# Changing a minibinder against a pentapeptide repeat protein

The target was a pentapeptide repeat-containing protein from Cyanophyceae.

Target sequence: MADLSRANLSGANFRRADVSDVILCEANLNKADLRGVNLRANLFGANLSEANLSGADLSTADIREVNLSGANLENIKWDDETRWPDPTEVAKAKNIPEALKQQLGIIDTSPARG

Starting binder: DSFYDNPFVKAMAAAYEVLKSAESAEEIEKLLGVEDDPKKKKAVKKLIKLAKEMEIEAFIKKFNYGDDSEENVIMLNLLLKLIKKLQ

Backbone model:
């Protein structure tokens, strides 16, 4: 198991990369392109702010204490073993799947239109 | 230089040295378990060629900030697999 804790990957292009079973605790992934990435990894305390996670696989991932501000969560995959940060931190992300909002109790305040 | 203080750069440097010193592509193909995949075998040969032709910093930057062409993605994933096996 590779230990890349505190690696600086800010702005990296890792689209469709396979980082499964890697330790990325406290890694800086700010603004990284992680579209379609296999992120079945330990990311405890990592910075994913403004990262593009569209289509990423977060199944079994540990993302507790992760900064998700502005991260794109469109079409992510996850499972019942995924460990999430506080729902208030997840709510700072963009394009949060509706099923995830329901699971975490995130209230969508977007106005209804008639 | 802060570039080499980065744990990811250190891991990539180790992978680079293995590729650069490889005596055959088959050695790397067997290590990575890709003997039966023609696209991955071709990518291994290219990785070895790049490691022998490029300076280490240019090699590492190619894969941190490179394009997402199918070939580059395959090579990046083989590098990540190699990193996993070296630790």

All structures and binding outcomes here were computed, and none was measured in an experiment.

## Step 1: Ala11Ser, Asn77Leu, Lys84Arg

In the starting binder, the first incumbent, Ala11 grazed target Leu4. On helix 5, Asn77 hydrogen-bonded to the target backbone at Arg16 and Asp18, while Lys84 did so at Asp18 and Ser20 and also salt-bridged Asp18.

With these changes installed, the binder was predicted to be far inferior. It had no reliable pose, perhaps partly because leucine cannot supply asparagine's side-chain hydrogen bonds.

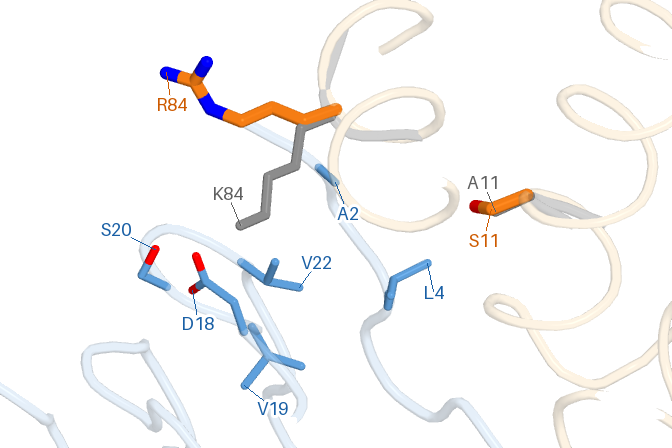
Lys84Arg and Ala11Ser near target Leu4, Asp18 and Ser20, with old side chains gray, new ones orange and target residues blue. Only one of the repeated predictions is pictured each time, with dashes for its possible hydrogen bonds; the discussion ignores those that don't recur across predictions.

## Step 2: Pro7Met, Asp67Asn, Val73Ile, Lys84Arg

Binder Pro7 rested on target Arg6 and Ala7, Asp67 brushed target Asn13, Val73 met target Arg16, and Lys84 held target Asp18 and Ser20.

What followed these changes was a large impairment in predicted binding. No dependable complex emerged, leaving the cause open, although Lys84Arg was shared with step 1.

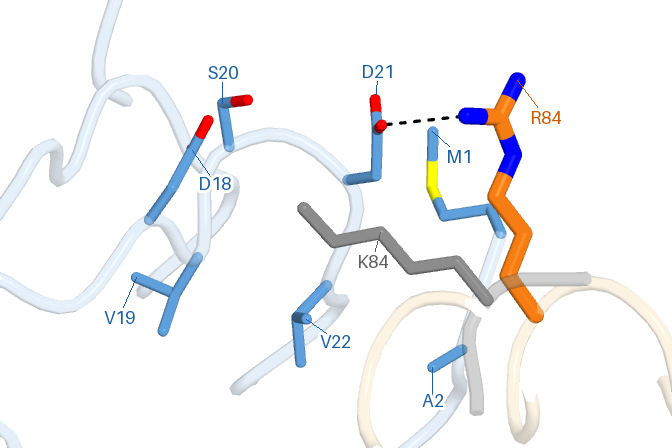
Lys84Arg beside target Asp18, Val19 and Ser20.

## Step 3: Phe8Val, Tyr65Thr, Leu80Asn, Lys84Ser

The binder's Phe8 covered target Leu9 and Phe14, and Tyr65 lay over target Gly11 and Ala12. Leu80 skimmed target Ala17 through Val19, near the bonds made by binder Lys84.

What these changes produced was much weaker modelled binding. The binder could not be placed with confidence, plausibly because it had lost both aromatic surface and lysine's charge and reach.

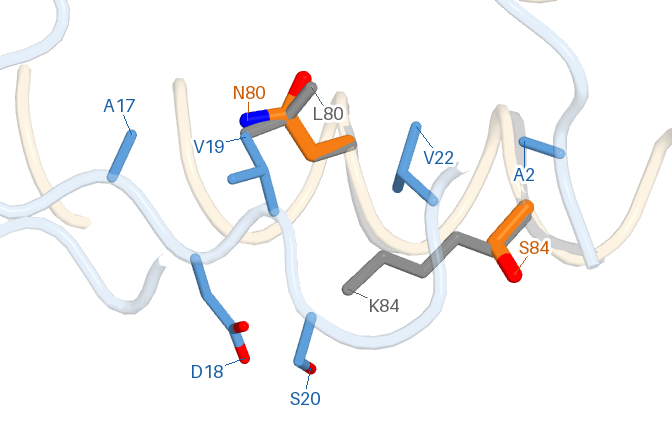
Lys84Ser and Leu80Asn near target Ala17, Asp18 and Ser20.

## Step 4: Phe8Ser, Asp68Arg, Ser69Asp, Leu76Met

Binder Phe8 and Leu76 both contacted target Phe14. Asp68 salt-bridged target Arg15, and its loop neighbor Ser69 just reached target Arg16.

The predicted effect on the binder's hold was a severe loosening. Ser8 kept target Leu9 but lost Phe14, and Arg68 traded the salt bridge for contact with target Asn13. Met76 met target Phe14 and Ala17, while Asp69 stayed peripheral. Removing a ring and putting a positive charge near target Arg15 probably both hurt.

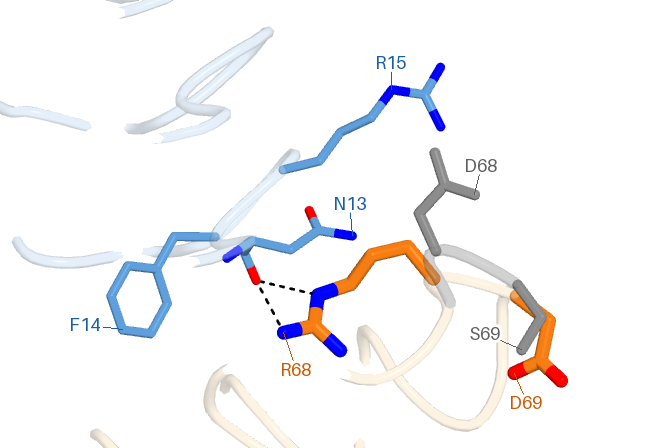
Asp68Arg and Ser69Asp near target Asn13, Phe14 and Arg15.

## Step 5: Ala11Leu, Leu76Phe, Asn77Asp, Gln87Met

Binder Ala11 sat near target Leu4, and Leu76 against target Phe14. Asn77 bonded to the target backbone at Arg16 and Asp18, as the terminal Gln87 did at Asp3.

Changed this way, the binder was expected to bind far less strongly, and no convincing pose was found. Aspartate lacks asparagine's donor group, and the larger hydrophobic residues may have crowded the interface.

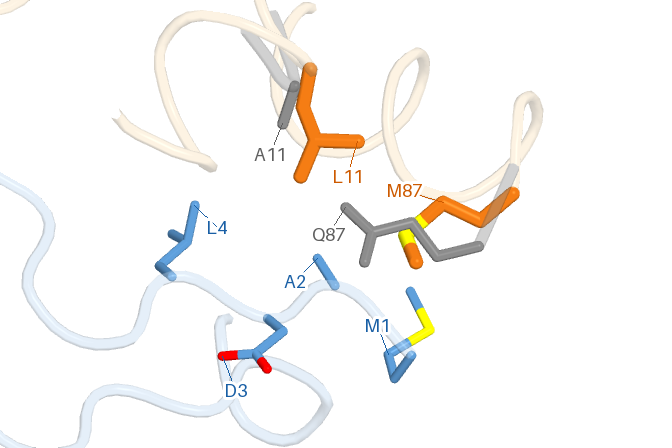
Gln87Met and Ala11Leu beside target Met1 through Leu4.

## Step 6: Pro7Val, Phe8Ile, Tyr65Asn, Leu76Met

All the original binder residues made packing contacts: Pro7 with target Arg6 and Ala7, Phe8 and Leu76 with target Phe14, and Tyr65 with target Gly11 and Ala12.

With the replacements installed, the binder was modelled as greatly inferior. Its placement was uncertain, and as in step 3, smaller side chains may have been poor substitutes for broad aromatic faces.

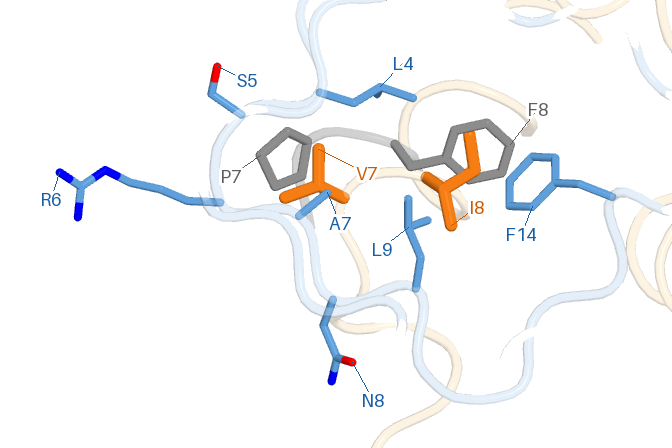
Phe8Ile and Pro7Val near target Arg6, Ala7, Leu9 and Phe14.

## Step 7: Asn64Ala, Gly66Pro, Asp67Leu, Leu76Ile

Binder Asn64 and Gly66 used their backbones to hydrogen-bond with target Asn13, which Asp67 touched lightly. Leu76 leaned on target Phe14.

The binder was changed at these sites, and a major predicted impairment followed, with no trustworthy pose. Proline lacks a backbone NH and restricts the chain, so it may have distorted the loop.

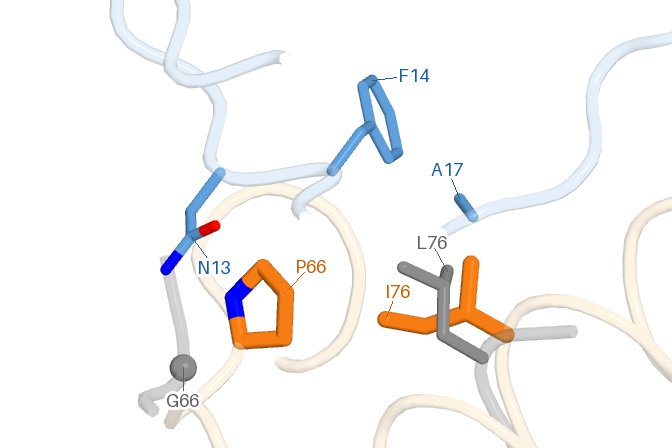
Leu76Ile and Gly66Pro near target Asn13, Phe14 and Ala17.

## Step 8: Asn6Asp, Asn64Met, Ile83Met

Binder Asn6 bonded to the backbone of target Asn8, and Asn64, on helix 4, paired backbone to backbone with target Asn13. Ile83 scarcely reached target Ala2.

These changes produced tighter predicted binding, and the variant became the incumbent. Asp6 and Met64 kept those bonds, Asp6 added contact with target Ala7, and Met83 settled on target Leu4. Binder Gln87 gained target Met1 but lost its bond to target Asp3. Flexible methionine reaching a hydrophobic leucine was a plausible benefit, though no change was tested alone.

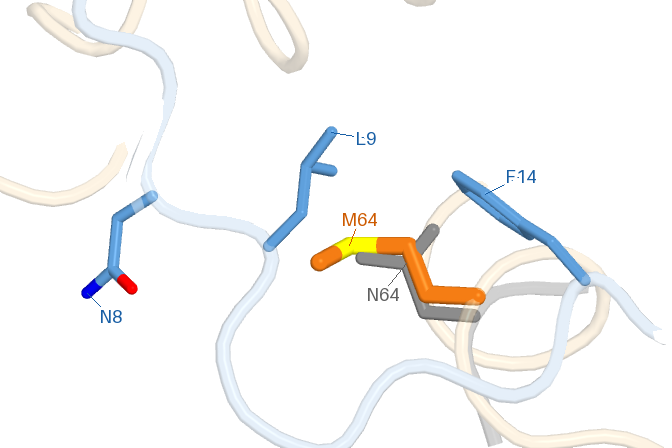
Asn64Met near target Asn8, Leu9 and Phe14.

## Step 9: Asp6Phe, Met64Phe, Asp68Glu, Glu70Leu

The incumbent's Asp6 bonded to target Asn8, Met64 to target Asn13, and Asp68 to target Arg15. Glu70 grazed target Arg16.

The effect on the computed hold was a drastic loosening. Without a reliable pose, contacts could not explain it, although removing acids from a binder facing several arginines may have contributed.

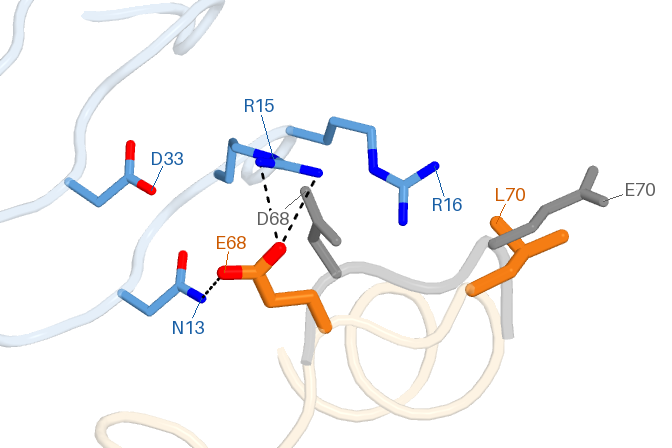
Asp68Glu and Glu70Leu near target Arg15, Arg16 and Asp33.

## Step 10: Ser21Gly, Ile56Val, Asp67Glu, Leu76Lys

Binder Ser21 and Ile56 made no lasting target contact. Asp67 brushed target Asn13, and Leu76 lay against target Phe14.

So changed, the binder was predicted to bind more strongly, and it became the incumbent. Lys76 exchanged that packing for a hydrogen bond to the backbone of target Asn13, while Glu67 remained marginal. Binder Asp68 gained a bond to target Asn13 and lost its backbone bond to target Arg16. Lysine suits an exposed carbonyl, but its share of the gain was unclear.

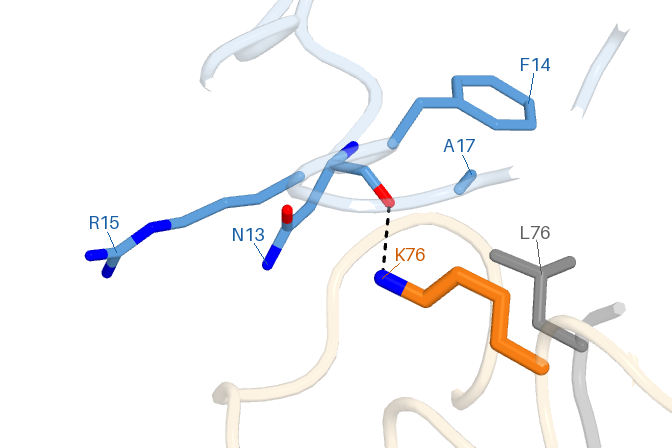
Leu76Lys beside target Asn13, Phe14 and Ala17.

## Step 11: Asp6Asn, Val18Ala, Gly21Asn, Lys76Leu

Binder Asp6 contacted target Ala7 and Asn8, and Lys76 bonded to target Asn13. Val18 and Gly21, on the binder's helix 1, had no steady target partners.

With these changes installed, the binder was predicted to be inferior. Asn6 kept only target Asn8, and Leu76 returned to target Phe14. Binder Asn77 and Lys84 lost their bonds to the target backbone at Arg16 and Asp18, respectively, suggesting that helix 5 sat less well.

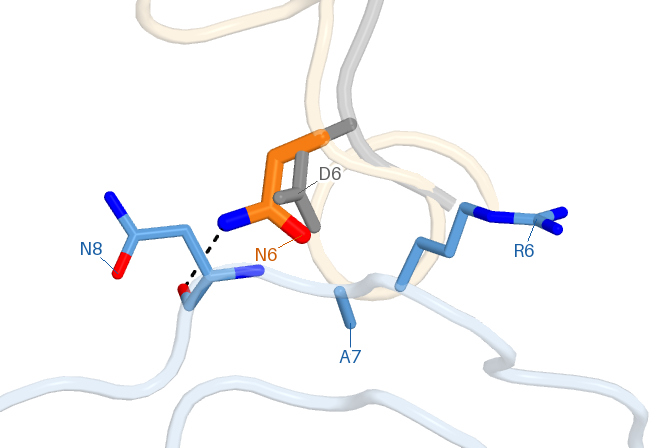
Asp6Asn beside target Arg6, Ala7 and Asn8.

## Step 12: Val56Thr, Lys61Leu, Lys76Leu

Binder Val56 and Lys61, on helix 4, made no regular target contact, whereas Lys76 bonded to target Asn13.

What followed for predicted binding was essentially no net effect, so the incumbent stayed. Leu76 again covered target Phe14, and binder Asp68 lost both its bond to target Asn13 and an unfavorable approach to target Asp33. Leucine's packing and lysine's hydrogen bond seemed roughly interchangeable, so position 76 alone probably explained neither step 10 nor step 11.

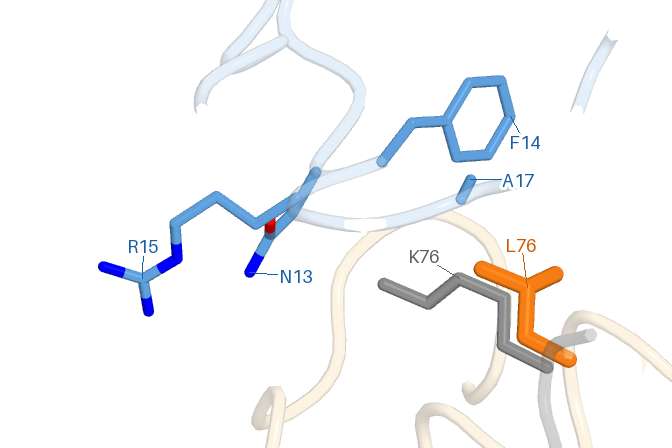
Lys76Leu beside target Asn13, Phe14 and Ala17.

## Step 13: Phe63Leu, Tyr65Phe, Lys84Arg

Binder Phe63 skimmed target Asn13, Tyr65 covered target Gly11 and Ala12, and Lys84 engaged target Asp18, Val19 and Ser20.

What these changes produced was far weaker predicted binding. Phe65 preserved the packing, but Leu63 lost touch with the target. Arg84 kept the bond to target Asp18's backbone and reached Val22, yet lost the salt bridge and the bond to target Ser20. Its broad guanidinium may have fitted poorly where lysine's compact tip had sat.

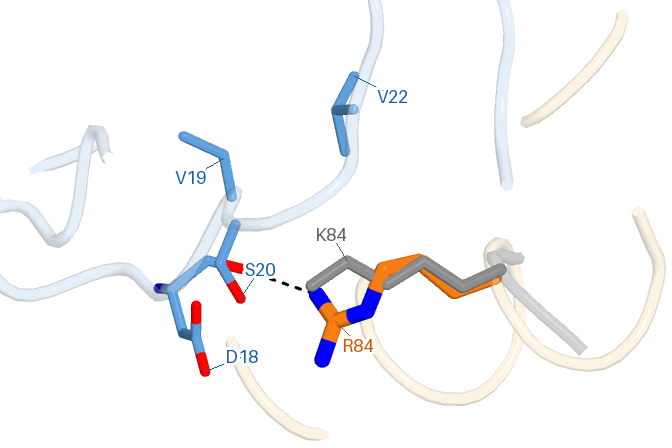
Lys84Arg near target Asp18, Ser20 and Val22.

## Step 14: Phe8Trp, Tyr65Arg, Glu67Arg

Binder Phe8 sat on target Leu9 and Phe14, Tyr65 lay on target Gly11 and Ala12, and Glu67 grazed target Asn13.

The modelled hold became much looser. Trp8 contacted target Leu4, Leu9 and Phe14, Arg67 stayed peripheral, and Arg65 swapped tyrosine's packing for a bond to the backbone of target Ser10. That lost packing, or extra positive charge near the target's arginines, may have outweighed the new contacts.

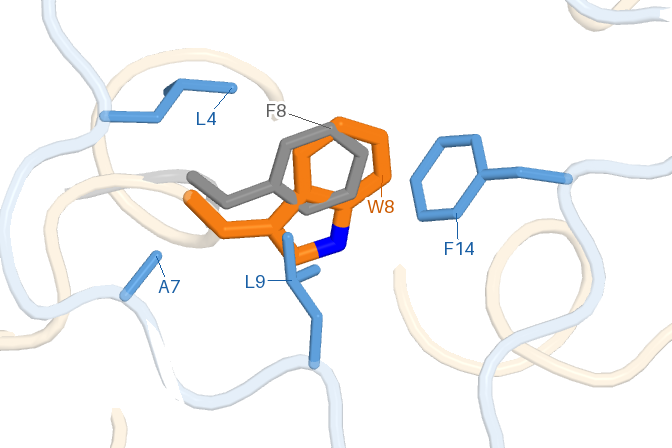
Phe8Trp among target Leu4, Leu9 and Phe14.

## Step 15: Asp6Glu, Ala11Gln, Leu80Met

Binder Asp6 bonded to target Asn8. Ala11 lightly touched target Leu4, as Leu80 did target Phe14 and Ala17 through Val19.

Changed like this, the binder was expected to bind much less strongly, and it found no secure pose. Every replacement was longer, so the light contacts may have concealed a shortage of room.

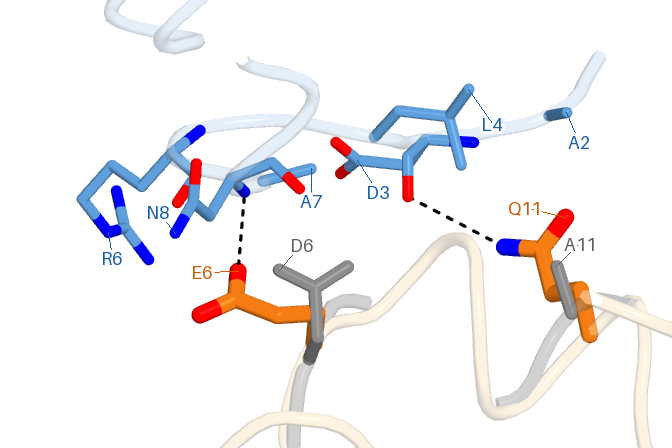
Asp6Glu and Ala11Gln near target Leu4, Ala7 and Asn8.

## Step 16: Pro7Ile, Met64Asn, Glu67Asp, Lys76Met

The incumbent's Pro7 rested on target Leu4 and Ala7. Met64 and Lys76 bonded to target Asn13, which Glu67 only brushed.

With these changes installed, the binder was computed to be far inferior. Ile7, Asn64 and Asp67 kept their predecessors' contacts, and Met76 met target Phe14. However, binder Lys84 lost its salt bridge and hydrogen bond to target Asp18, so the damage may have been indirect.

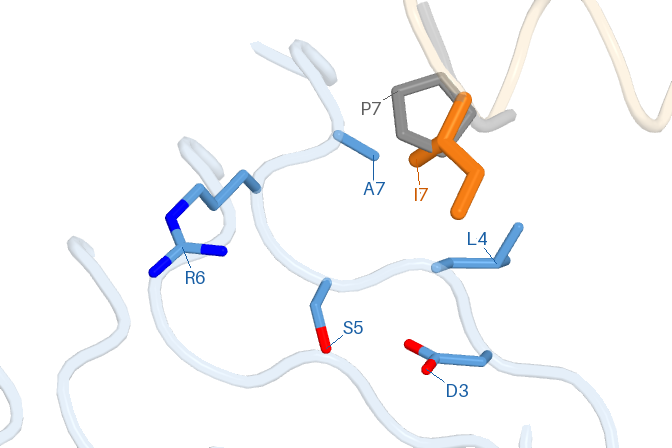
Pro7Ile near target Leu4, Arg6 and Ala7.

## Step 17: Leu31Ile, Asp37Ser, Glu57Lys, Met64Trp

Binder Leu31, Asp37 and Glu57 had no persistent target contacts, and Met64 offered just its backbone bond to target Asn13.

An enhancement in predicted binding followed, making this variant the incumbent. Trp64 kept the bond and pressed against target Phe14. Binder Glu70 gained a salt bridge to target Arg16, and Met83 reached target Ala2, although Gly66 and Asp68 lost their bonds to target Asn13. The indole plausibly buried more hydrophobic surface, but the other changes, which made the binder less negative, could also have mattered.

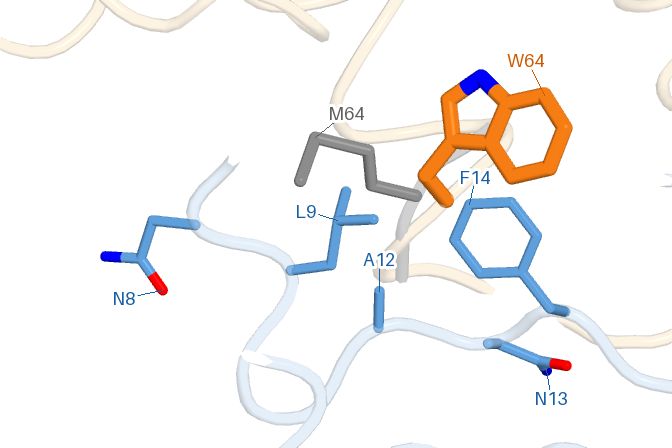
Met64Trp near target Leu9, Asn13 and Phe14.

## Step 18: Ala11Trp, Tyr65Lys, Asp68Glu, Gln87Ala

Binder Ala11 grazed target Leu4, Tyr65 covered target Gly11 and Ala12, Asp68 salt-bridged target Arg15, and Gln87 met target Ala2.

These changes produced weaker predicted binding. Trp11 lay against target Leu4, and Ala87 against target Met1 and Ala2. However, Lys65 abandoned tyrosine's patch, and Glu68 bonded to target Asn13 instead of Arg15. Those losses probably dominated, suggesting that the acid's length mattered as well as its charge.

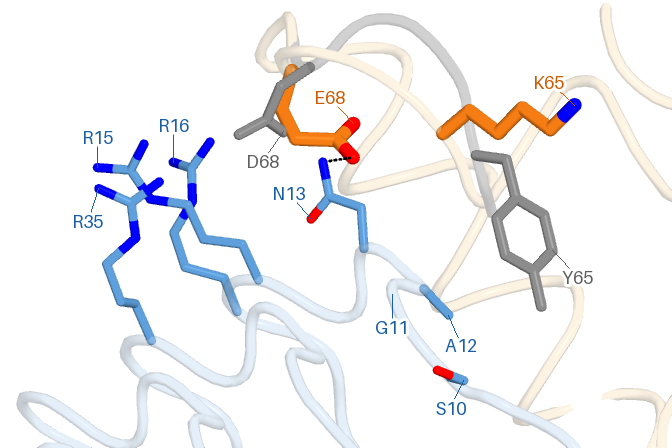
Tyr65Lys and Asp68Glu near target Gly11, Ala12, Asn13 and Arg15.

## Step 19: Val73Ile, Met83Leu, Lys84Leu, Gln87Lys

Binder Val73 contacted target Arg16, Met83 spanned target Ala2 and Leu4, Lys84 bonded to target Asp18 and Ser20, and Gln87 touched target Ala2.

The predicted hold was looser. Ile73 kept its contact, Leu83 lost target Leu4, and Lys87 hardly reached the target. Leu84 lay against target Met1, Ala2 and Asp21, which apparently did not make up for lysine's polar bonds.

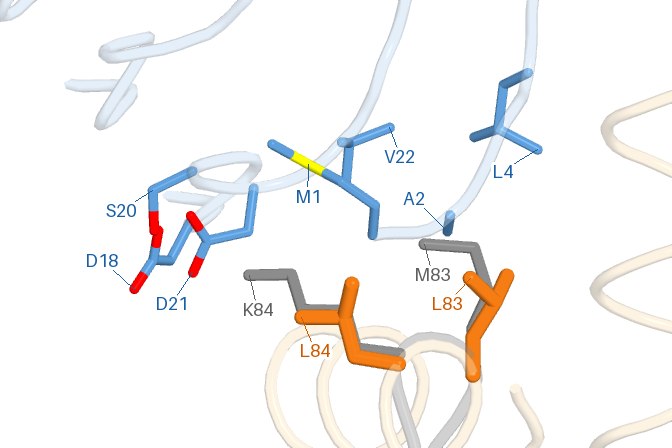
Lys84Leu and Met83Leu near target Ala2, Leu4, Asp18 and Ser20.

## The resulting design and what this target wants

The best design was the incumbent from step 17, predicted to bind far better than the start. It carried Asn6Asp, Ser21Gly, Leu31Ile, Asp37Ser, Ile56Val, Glu57Lys, Asn64Trp, Asp67Glu, Leu76Lys and Ile83Met.

Final binder: DSFYDDPFVKAMAAAYEVLKGAESAEEIEKILGVEDSPKKKKAVKKLIKLAKEMEVKAFIKKFWYGEDSEENVIMKNLLLKLMKKLQ

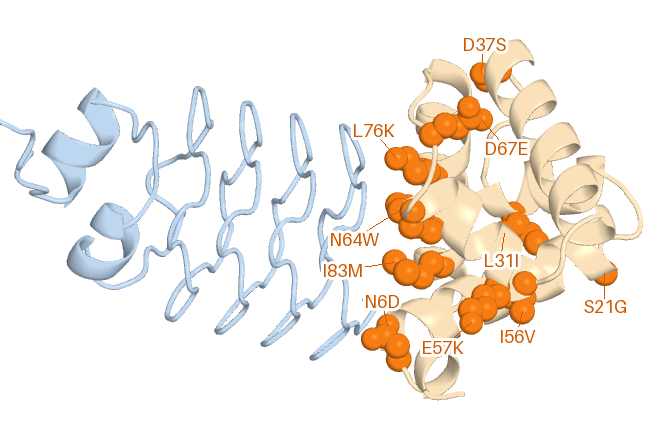
The final complex, with the target pale blue, the binder pale orange and side chains that differ from the start as orange spheres.

The predictions favored hydrophobic cover over the target's N-terminal loops. Binder Pro7, Phe8, Trp64 and Met83 together covered target Leu4, Ala7, Leu9 and Phe14, while the ring of binder Tyr65 lay over target Gly11 and Ala12.

They also favored polar side chains of particular lengths: Asp6 and Asn77 against exposed target backbone, Lys84 at target Asp18 and Ser20, and Asp68 and Glu70 opposite target Arg15 and Arg16. Binder position 76 appeared to accept either lysine or leucine.

Since changes always came in groups, the warnings are inferences. The predictions disfavored every variant that replaced binder Pro7, Phe8, Tyr65, Asp68, Asn77, Leu80 or Lys84, enlarged Ala11, or put proline or extra positive charge in the loop at positions 65 to 68. That included variants with Lys84Arg or Asp68Glu, so keeping a charge did not guarantee keeping its salt bridge.